The target is the protein component of ribonuclease P from Alphaproteobacteria, or possibly one domain of it.

Target sequence: MPARPPRLKQRREFQRVAAKGQRAARPGLVLQALPAPGQPLRVGFTTTKKLGNAVTRNRARRRLREAARLLLGDGRTAGFNLVLIGRDATATRDFETLLGDLRGALRQAGVSPAQRVAEPVR

The site spans helices, a strand and loops, and is rich in arginine and lysine. The binder is a 92-residue helical miniprotein.

Starting design: QDFKEYKNLTAESARKELRKYRNILRSLDFEGDEEAKEIIEDAFDDIEDTAFDYIMMPDDDPEKEDIKEDFVEAIKEFKKLVKAFRESLKRR

The two are predicted to dock like this:
């Protein structure tokens, strides 16, 4: 089961990623990605101010967390601070399409798995 | 009166609430019920995400009340799920 990626927790980290990171916009989300060489992957989640009501905004965050867990939760991605930003469509978009949006945004921003160290096959 | 107890929410008290609910999550013994664990941990993630949004927003931002609503809603959902889980344990 994929793990939840480690989180950005401080305001200055979100601000740094917003100011200096690569931006990749998709219909289902906006990705901001800042290289952090030698550091683990860390991910933050937020929404735009205009997104619906509290239930809708929380649903958008939840869907982004699940997408990130599925695509980034295997521990093979490192060296980035990421912020995923919910948009109008995030709460209602077909989930497989939302995964595709995140996958495409990650590719566009140059976020790729670190080269895997060979592991024993059993 | 859940909304009344959050009328004076601040960045400091939001951090305190986040710690409170993190400790509650840590105290739960899911007894191998992986589905309940995933549901409740995801609900806690809502609290964490909305707390960070609230804490990061300047106090004079006119939209800070909207983020506060998100935080309060996330807490309500988490508490409901934890209560239901604890009640399910009493029936065992």

All structures and outcomes here are computed, and none comes from a measurement.

## Met56 to Ile

Problem: Binder Met56, in helix 2, only grazes target Arg11. With Ile here, is binding predicted to be better or worse than in the starting design?

Solution: Neither, it is about the same. Ile rests against target Gln10, Arg11 and Phe14, but these contacts bring no evident gain, and the change is dropped.

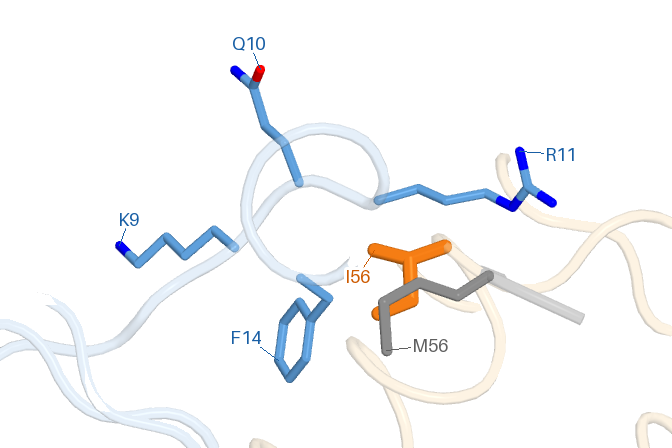
Met56 to Ile near target Gln10, Arg11 and Phe14, with the old side chain gray, the new one orange and target residues blue. Only one of the repeated predictions is pictured each time, with dashes for its possible hydrogen bonds; a bond that most other predictions lack is treated as absent in the text.

## Asp61 to Asn

Problem: Binder Asp61, in a loop, has no lasting target contact. Weaker or stronger in the prediction: the variant with Asn?

Solution: Neither, so Asp stays. The variant's placement is too uncertain to interpret.

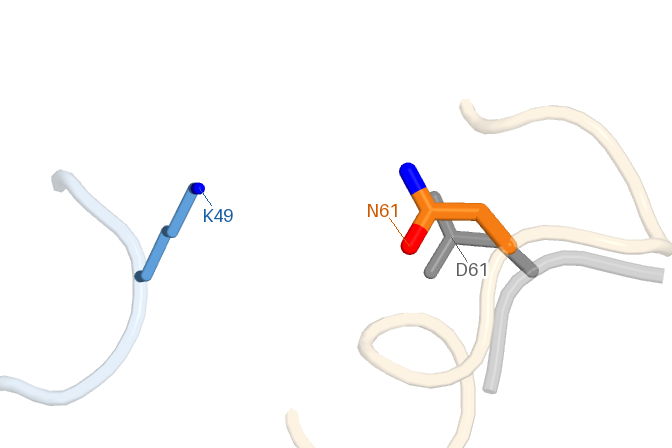
Asp61 to Asn near target Lys49.

## Glu63 to Tyr

Problem: Binder Glu63, in helix 3, lies against target Lys49. Does Tyr leave predicted binding unchanged?

Solution: Yes, essentially, and Glu stays. Tyr touches both Lys49 and Lys50 on the target, suggesting that this loop tolerates a ring without rewarding it.

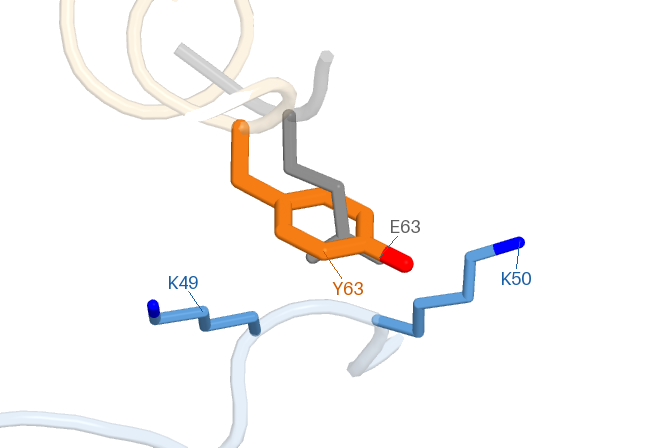
Glu63 to Tyr beside target Lys49 and Lys50.

## Asp53 to Ile, Asp70 to Glu

Problem: Binder Asp53, in helix 2, forms a salt bridge with target Arg61. Binder Asp70, in helix 3, bridges target Arg57 and Arg61 and contacts Ala54 and Asn58. With Ile53 and Glu70, is predicted binding better or worse?

Solution: Neither, and both changes are dropped. The modelled pose is unreliable, so contacts offer no explanation.

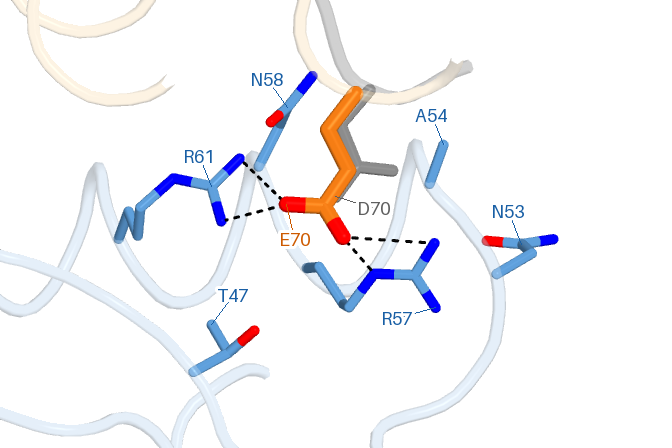
Asp70 to Glu near target Ala54, Arg57, Asn58 and Arg61.

## Glu48 to Gln, Glu63 to Asp

Problem: Binder Glu48, in helix 2, brushes target Lys9, while binder Glu63 touches target Lys49. Weaker or stronger in the prediction: Gln48 with Asp63?

Solution: Neither, and the pair is set aside. Asp63 gains a salt bridge to Lys49, while binder Gln48 and Phe52 lose touch with Lys9. Small effects may cancel.

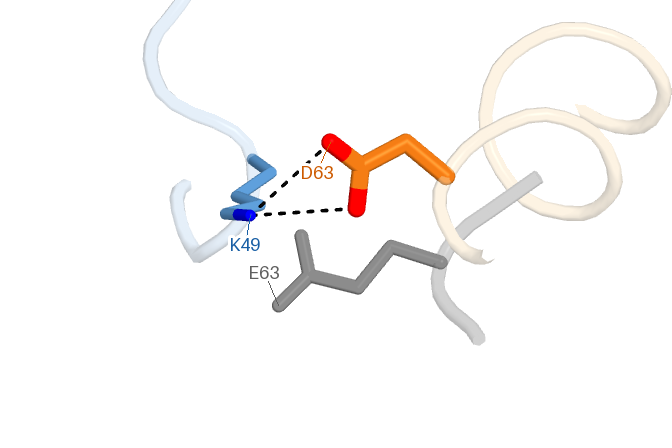
Glu63 to Asp beside target Lys49.

## Asp53 to Gln

Problem: Binder Asp53 pairs with target Arg61. Does Gln leave predicted binding unchanged?

Solution: No, it rises greatly, and this becomes the best design so far. Gln hydrogen-bonds to Arg61, lies against target Thr46 and bonds to the backbone of target Thr47. Longer than Asp and able to donate hydrogen bonds, it probably suits this exposed strand better.

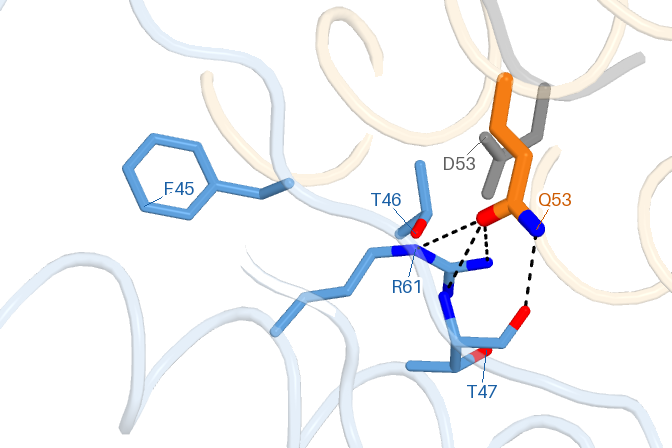
Asp53 to Gln near target Thr46, Thr47 and Arg61.

## Met56 to Ile, with Gln53 present

Problem: Binder Met56 now touches target Arg11 and Phe14 and shares a backbone hydrogen bond with Arg11. Is the Ile variant predicted to bind better or worse than the best design so far?

Solution: Probably worse, so Met stays. Ile keeps both neighbors but lacks the hydrogen bond. Now that Met is better engaged, there may be more to lose.

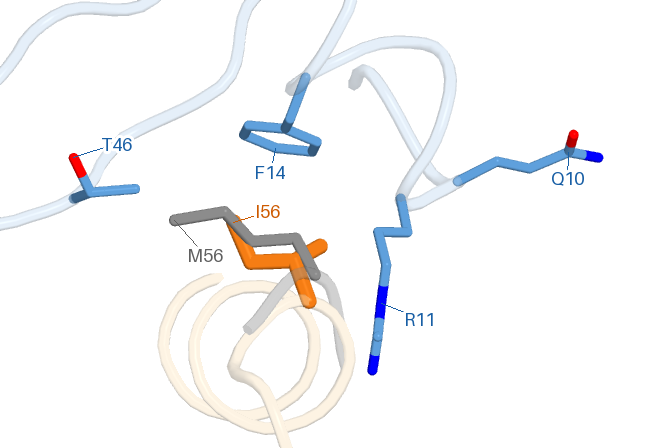
Met56 to Ile near target Arg11 and Phe14.

## Asp45 to Trp, Asp70 to Ser

Problem: Binder Asp45, in helix 2, bridges target Arg4 and touches Arg65. Binder Asp70 bridges target Arg57 and Arg61. Weaker or stronger in the prediction: Trp45 with Ser70?

Solution: Much weaker, and both are discarded. No dependable pose emerges. Removing two acids that face arginines is a plausible cause, though their shares cannot be separated.

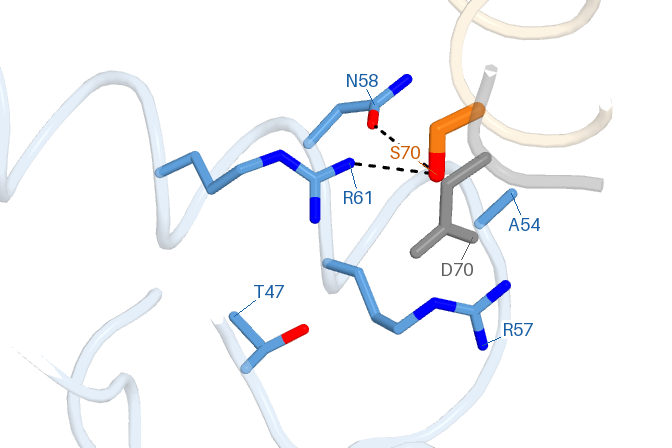
Asp70 to Ser near target Arg57 and Arg61.

## Asp45 to Glu, Met56 to Trp

Problem: Binder Asp45 pairs with target Arg4, and binder Met56 meets target Arg11 and Phe14. Do Glu45 and Trp56 leave predicted binding unchanged?

Solution: No, it goes up, and both join the best design so far. Glu bridges target Arg4 and Arg7, while Trp spreads across target Lys9, Gln10 and Arg11. Longer reach and a broader surface may both help, but this variant cannot divide the credit.

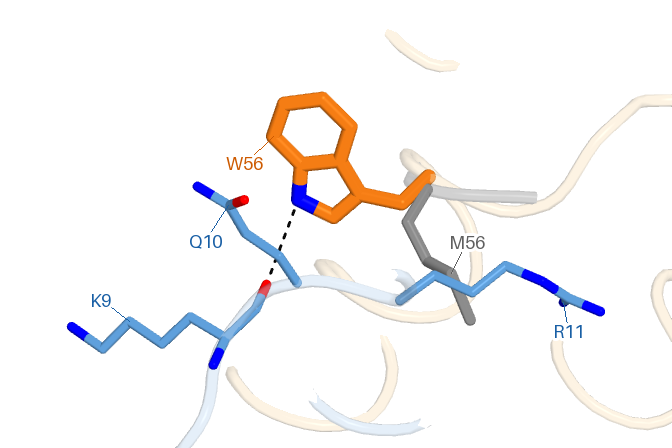
Met56 to Trp near target Lys9, Gln10 and Arg11, with the old binder laid onto the new pose.

## Asp42 to Asn

Problem: Binder Asp42, in helix 2, sits against target Arg65 in a salt bridge. With Asn, is predicted binding better or worse?

Solution: Far worse, so Asp stays. Asn still hydrogen-bonds to Arg65, but binder Glu45 shifts toward that arginine and binder Asp46 loses its bonds to target Asn58 and Arg61. The charge at 42 seems to keep the surrounding network in order.

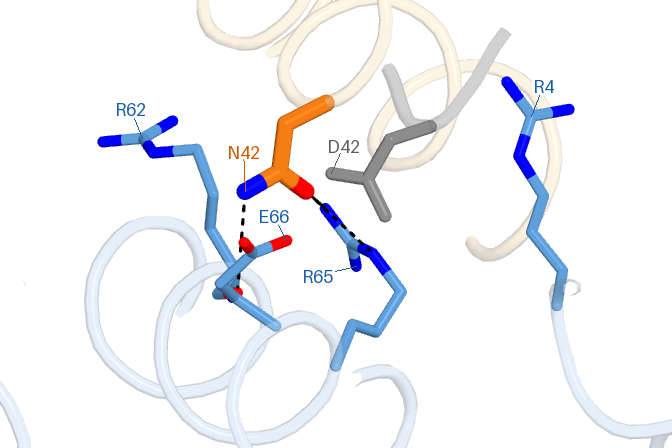
Asp42 to Asn near target Arg4, Arg62 and Arg65.

## Glu63 to Trp

Problem: Binder Glu63 now has a salt bridge with target Lys49. Weaker or stronger in the prediction: the variant with Trp?

Solution: Neither, and Glu remains. Trp leans on Lys49, and binder Asp61 takes over the salt bridge, perhaps offsetting the loss.

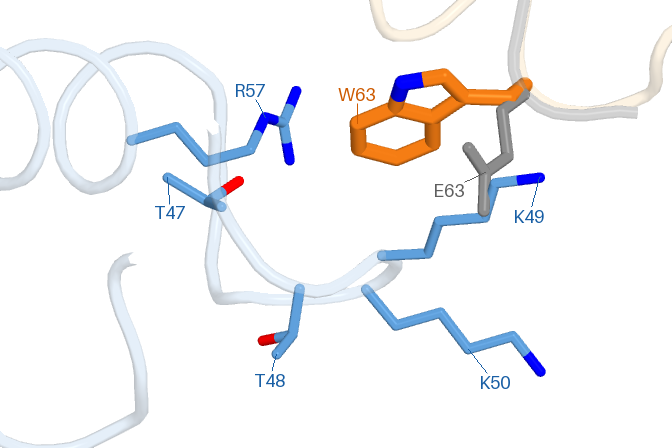
Glu63 to Trp near target Lys49, Lys50 and Arg57.

## Asp70 to Thr

Problem: Binder Asp70 bridges target Arg57 and Arg61. Does Thr leave predicted binding unchanged?

Solution: No, it falls sharply, and Asp stays. Thr manages only a hydrogen bond to Arg57. The arginine pair likely needs an acid, which fits the earlier paired changes: the variant containing Glu70 holds level, while the one containing Ser70 falls.

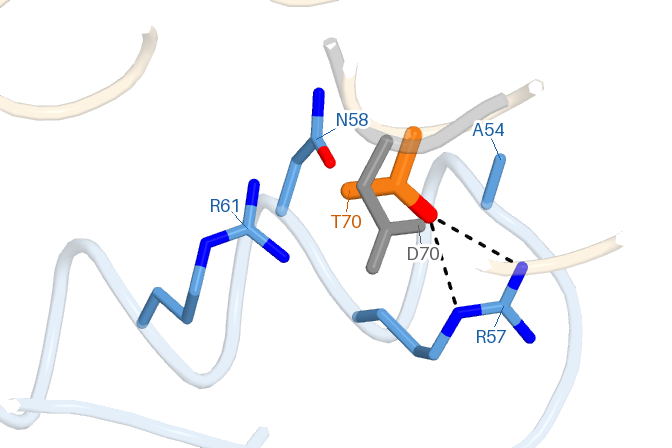
Asp70 to Thr near target Arg57 and Arg61.

## Ile67 to Arg

Problem: Binder Ile67, in helix 3, makes no consistent target contact. With Arg, is predicted binding better or worse?

Solution: Better, and this is now the best design so far. Arg sits near target Arg57, a like charge, which does not explain the gain. The benefit may be indirect, since binder Asp66 gains a salt bridge to Arg57 and binder Gln53 a hydrogen bond to target Thr46.

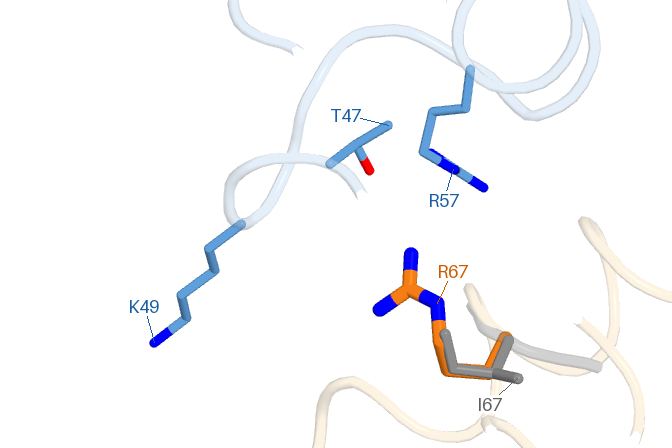
Ile67 to Arg near target Thr47, Lys49 and Arg57.

## Ser88 to Ala

Problem: Binder Ser88 lies late in helix 3, away from the target. Weaker or stronger in the prediction: the variant with Ala?

Solution: Neither, so Ser stays. Ala is also out of contact, which probably explains the indifference.

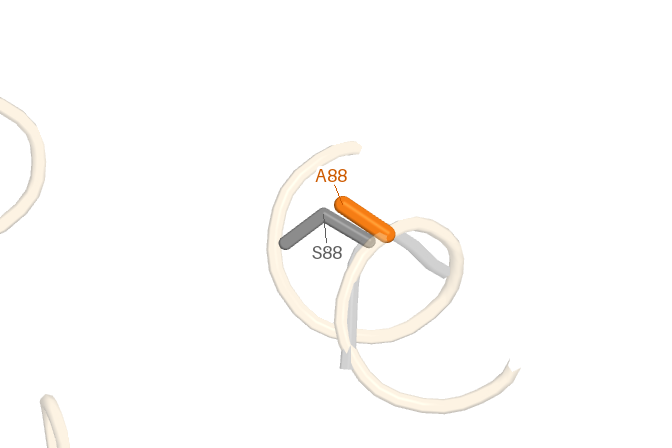
Ser88 to Ala, with no target residue close enough to draw.

## Ile55 to Val, Trp56 to Ile

Problem: In helix 2, binder Ile55 has no regular target partner, while Trp56 covers target Gln10, Arg11 and Phe14. Do Val55 and Ile56 leave predicted binding unchanged?

Solution: No, it drops steeply, and neither is kept. Val55 makes no contact, Ile56 reaches only Arg11, and binder Gln53 loses its hydrogen bonds to the target strand. The missing ring is the likelier cause, though the changes come together.

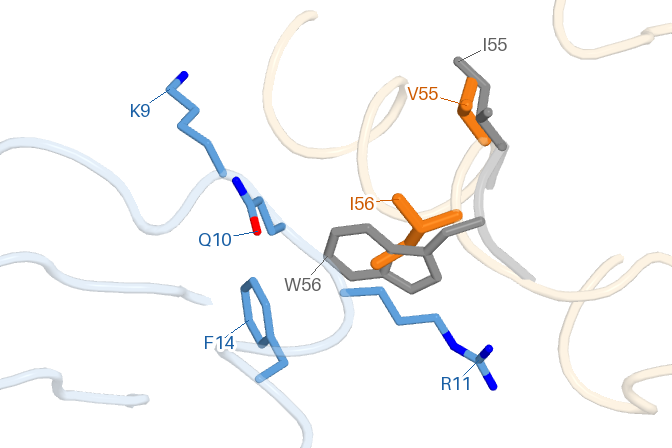
Trp56 to Ile with Ile55 to Val, near target Gln10, Arg11 and Phe14.

## Trp56 to Ile

Problem: Binder Trp56 rests on target Gln10, Arg11 and Phe14. With Ile as the only change, is predicted binding better or worse?

Solution: Far worse, so Trp stays. Ile retains Gln10 and Arg11 but misses Phe14, and binder Glu38 and Asp42 fit less snugly against target Arg4. Losing Trp is therefore costly by itself, probably because a compact, branched side chain cannot match its broad surface.

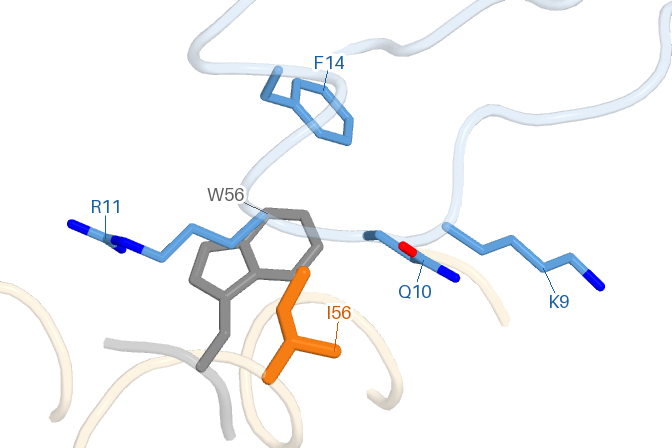
Trp56 to Ile near target Gln10, Arg11 and Phe14.

## Glu34 to Ile, Thr50 to Glu

Problem: In helix 2, binder Glu34 skims target Met1, and binder Thr50 skims target Arg61. Weaker or stronger in the prediction: Ile34 with Glu50?

Solution: Much weaker, and both are dropped. Ile settles against Met1 and Glu bridges Arg61, but binder Gln53 loses its bond to target Thr46, and binder Trp56 loses target Gln10. The new contacts may disturb more useful ones, though neither change can be singled out.

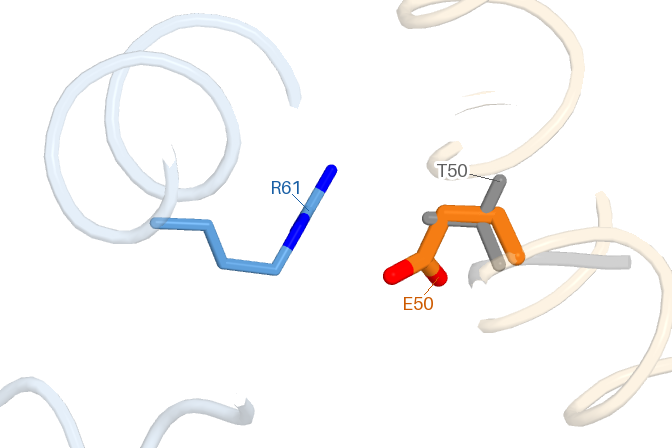
Thr50 to Glu beside target Arg61.

## What this target wants

The best design overall carries Asp45 to Glu, Asp53 to Gln, Met56 to Trp and Ile67 to Arg. It is predicted to bind far better than the start, with a confidently modelled interface.

Final design: QDFKEYKNLTAESARKELRKYRNILRSLDFEGDEEAKEIIEDAFEDIEDTAFQYIWMPDDDPEKEDRKEDFVEAIKEFKKLVKAFRESLKRR

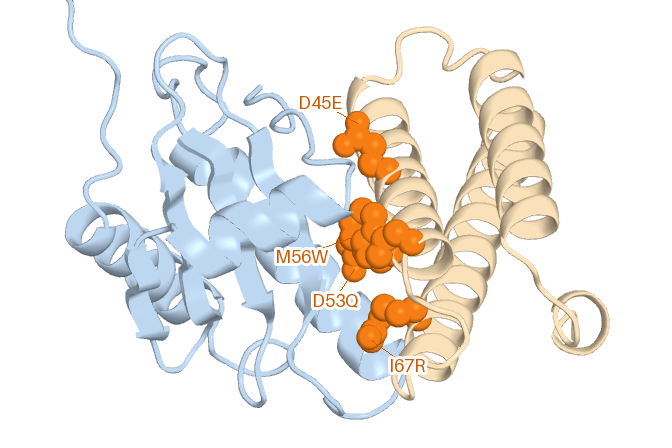
The final complex, with the target pale blue, the binder pale orange and side chains that differ from the start as orange spheres.

The predictions favor acids facing the target's arginines. Binder Asp42 against target Arg65, and binder Asp70 against target Arg57 and Arg61, have the clearest support. Binder Glu38, Glu41, Glu45, Asp46 and Asp49 extend the network along helix 2, with Asp66 and Glu69 in helix 3, though none is tested alone.

They also favor two neutral side chains on the binder: Gln53, whose amide hydrogen-bonds to the target strand at Phe45 and Thr46, and Trp56, whose ring covers target Gln10, Arg11 and Phe14. Binder Arg67 helps for less obvious reasons, while positions 63 and 88 tolerate the changes tried.

The predictions argue against neutralizing binder Asp42 or Asp70, shrinking Trp56 to Ile, or combining Ile34 with Glu50. An added salt bridge is no guarantee of a better design, even on this positively charged surface.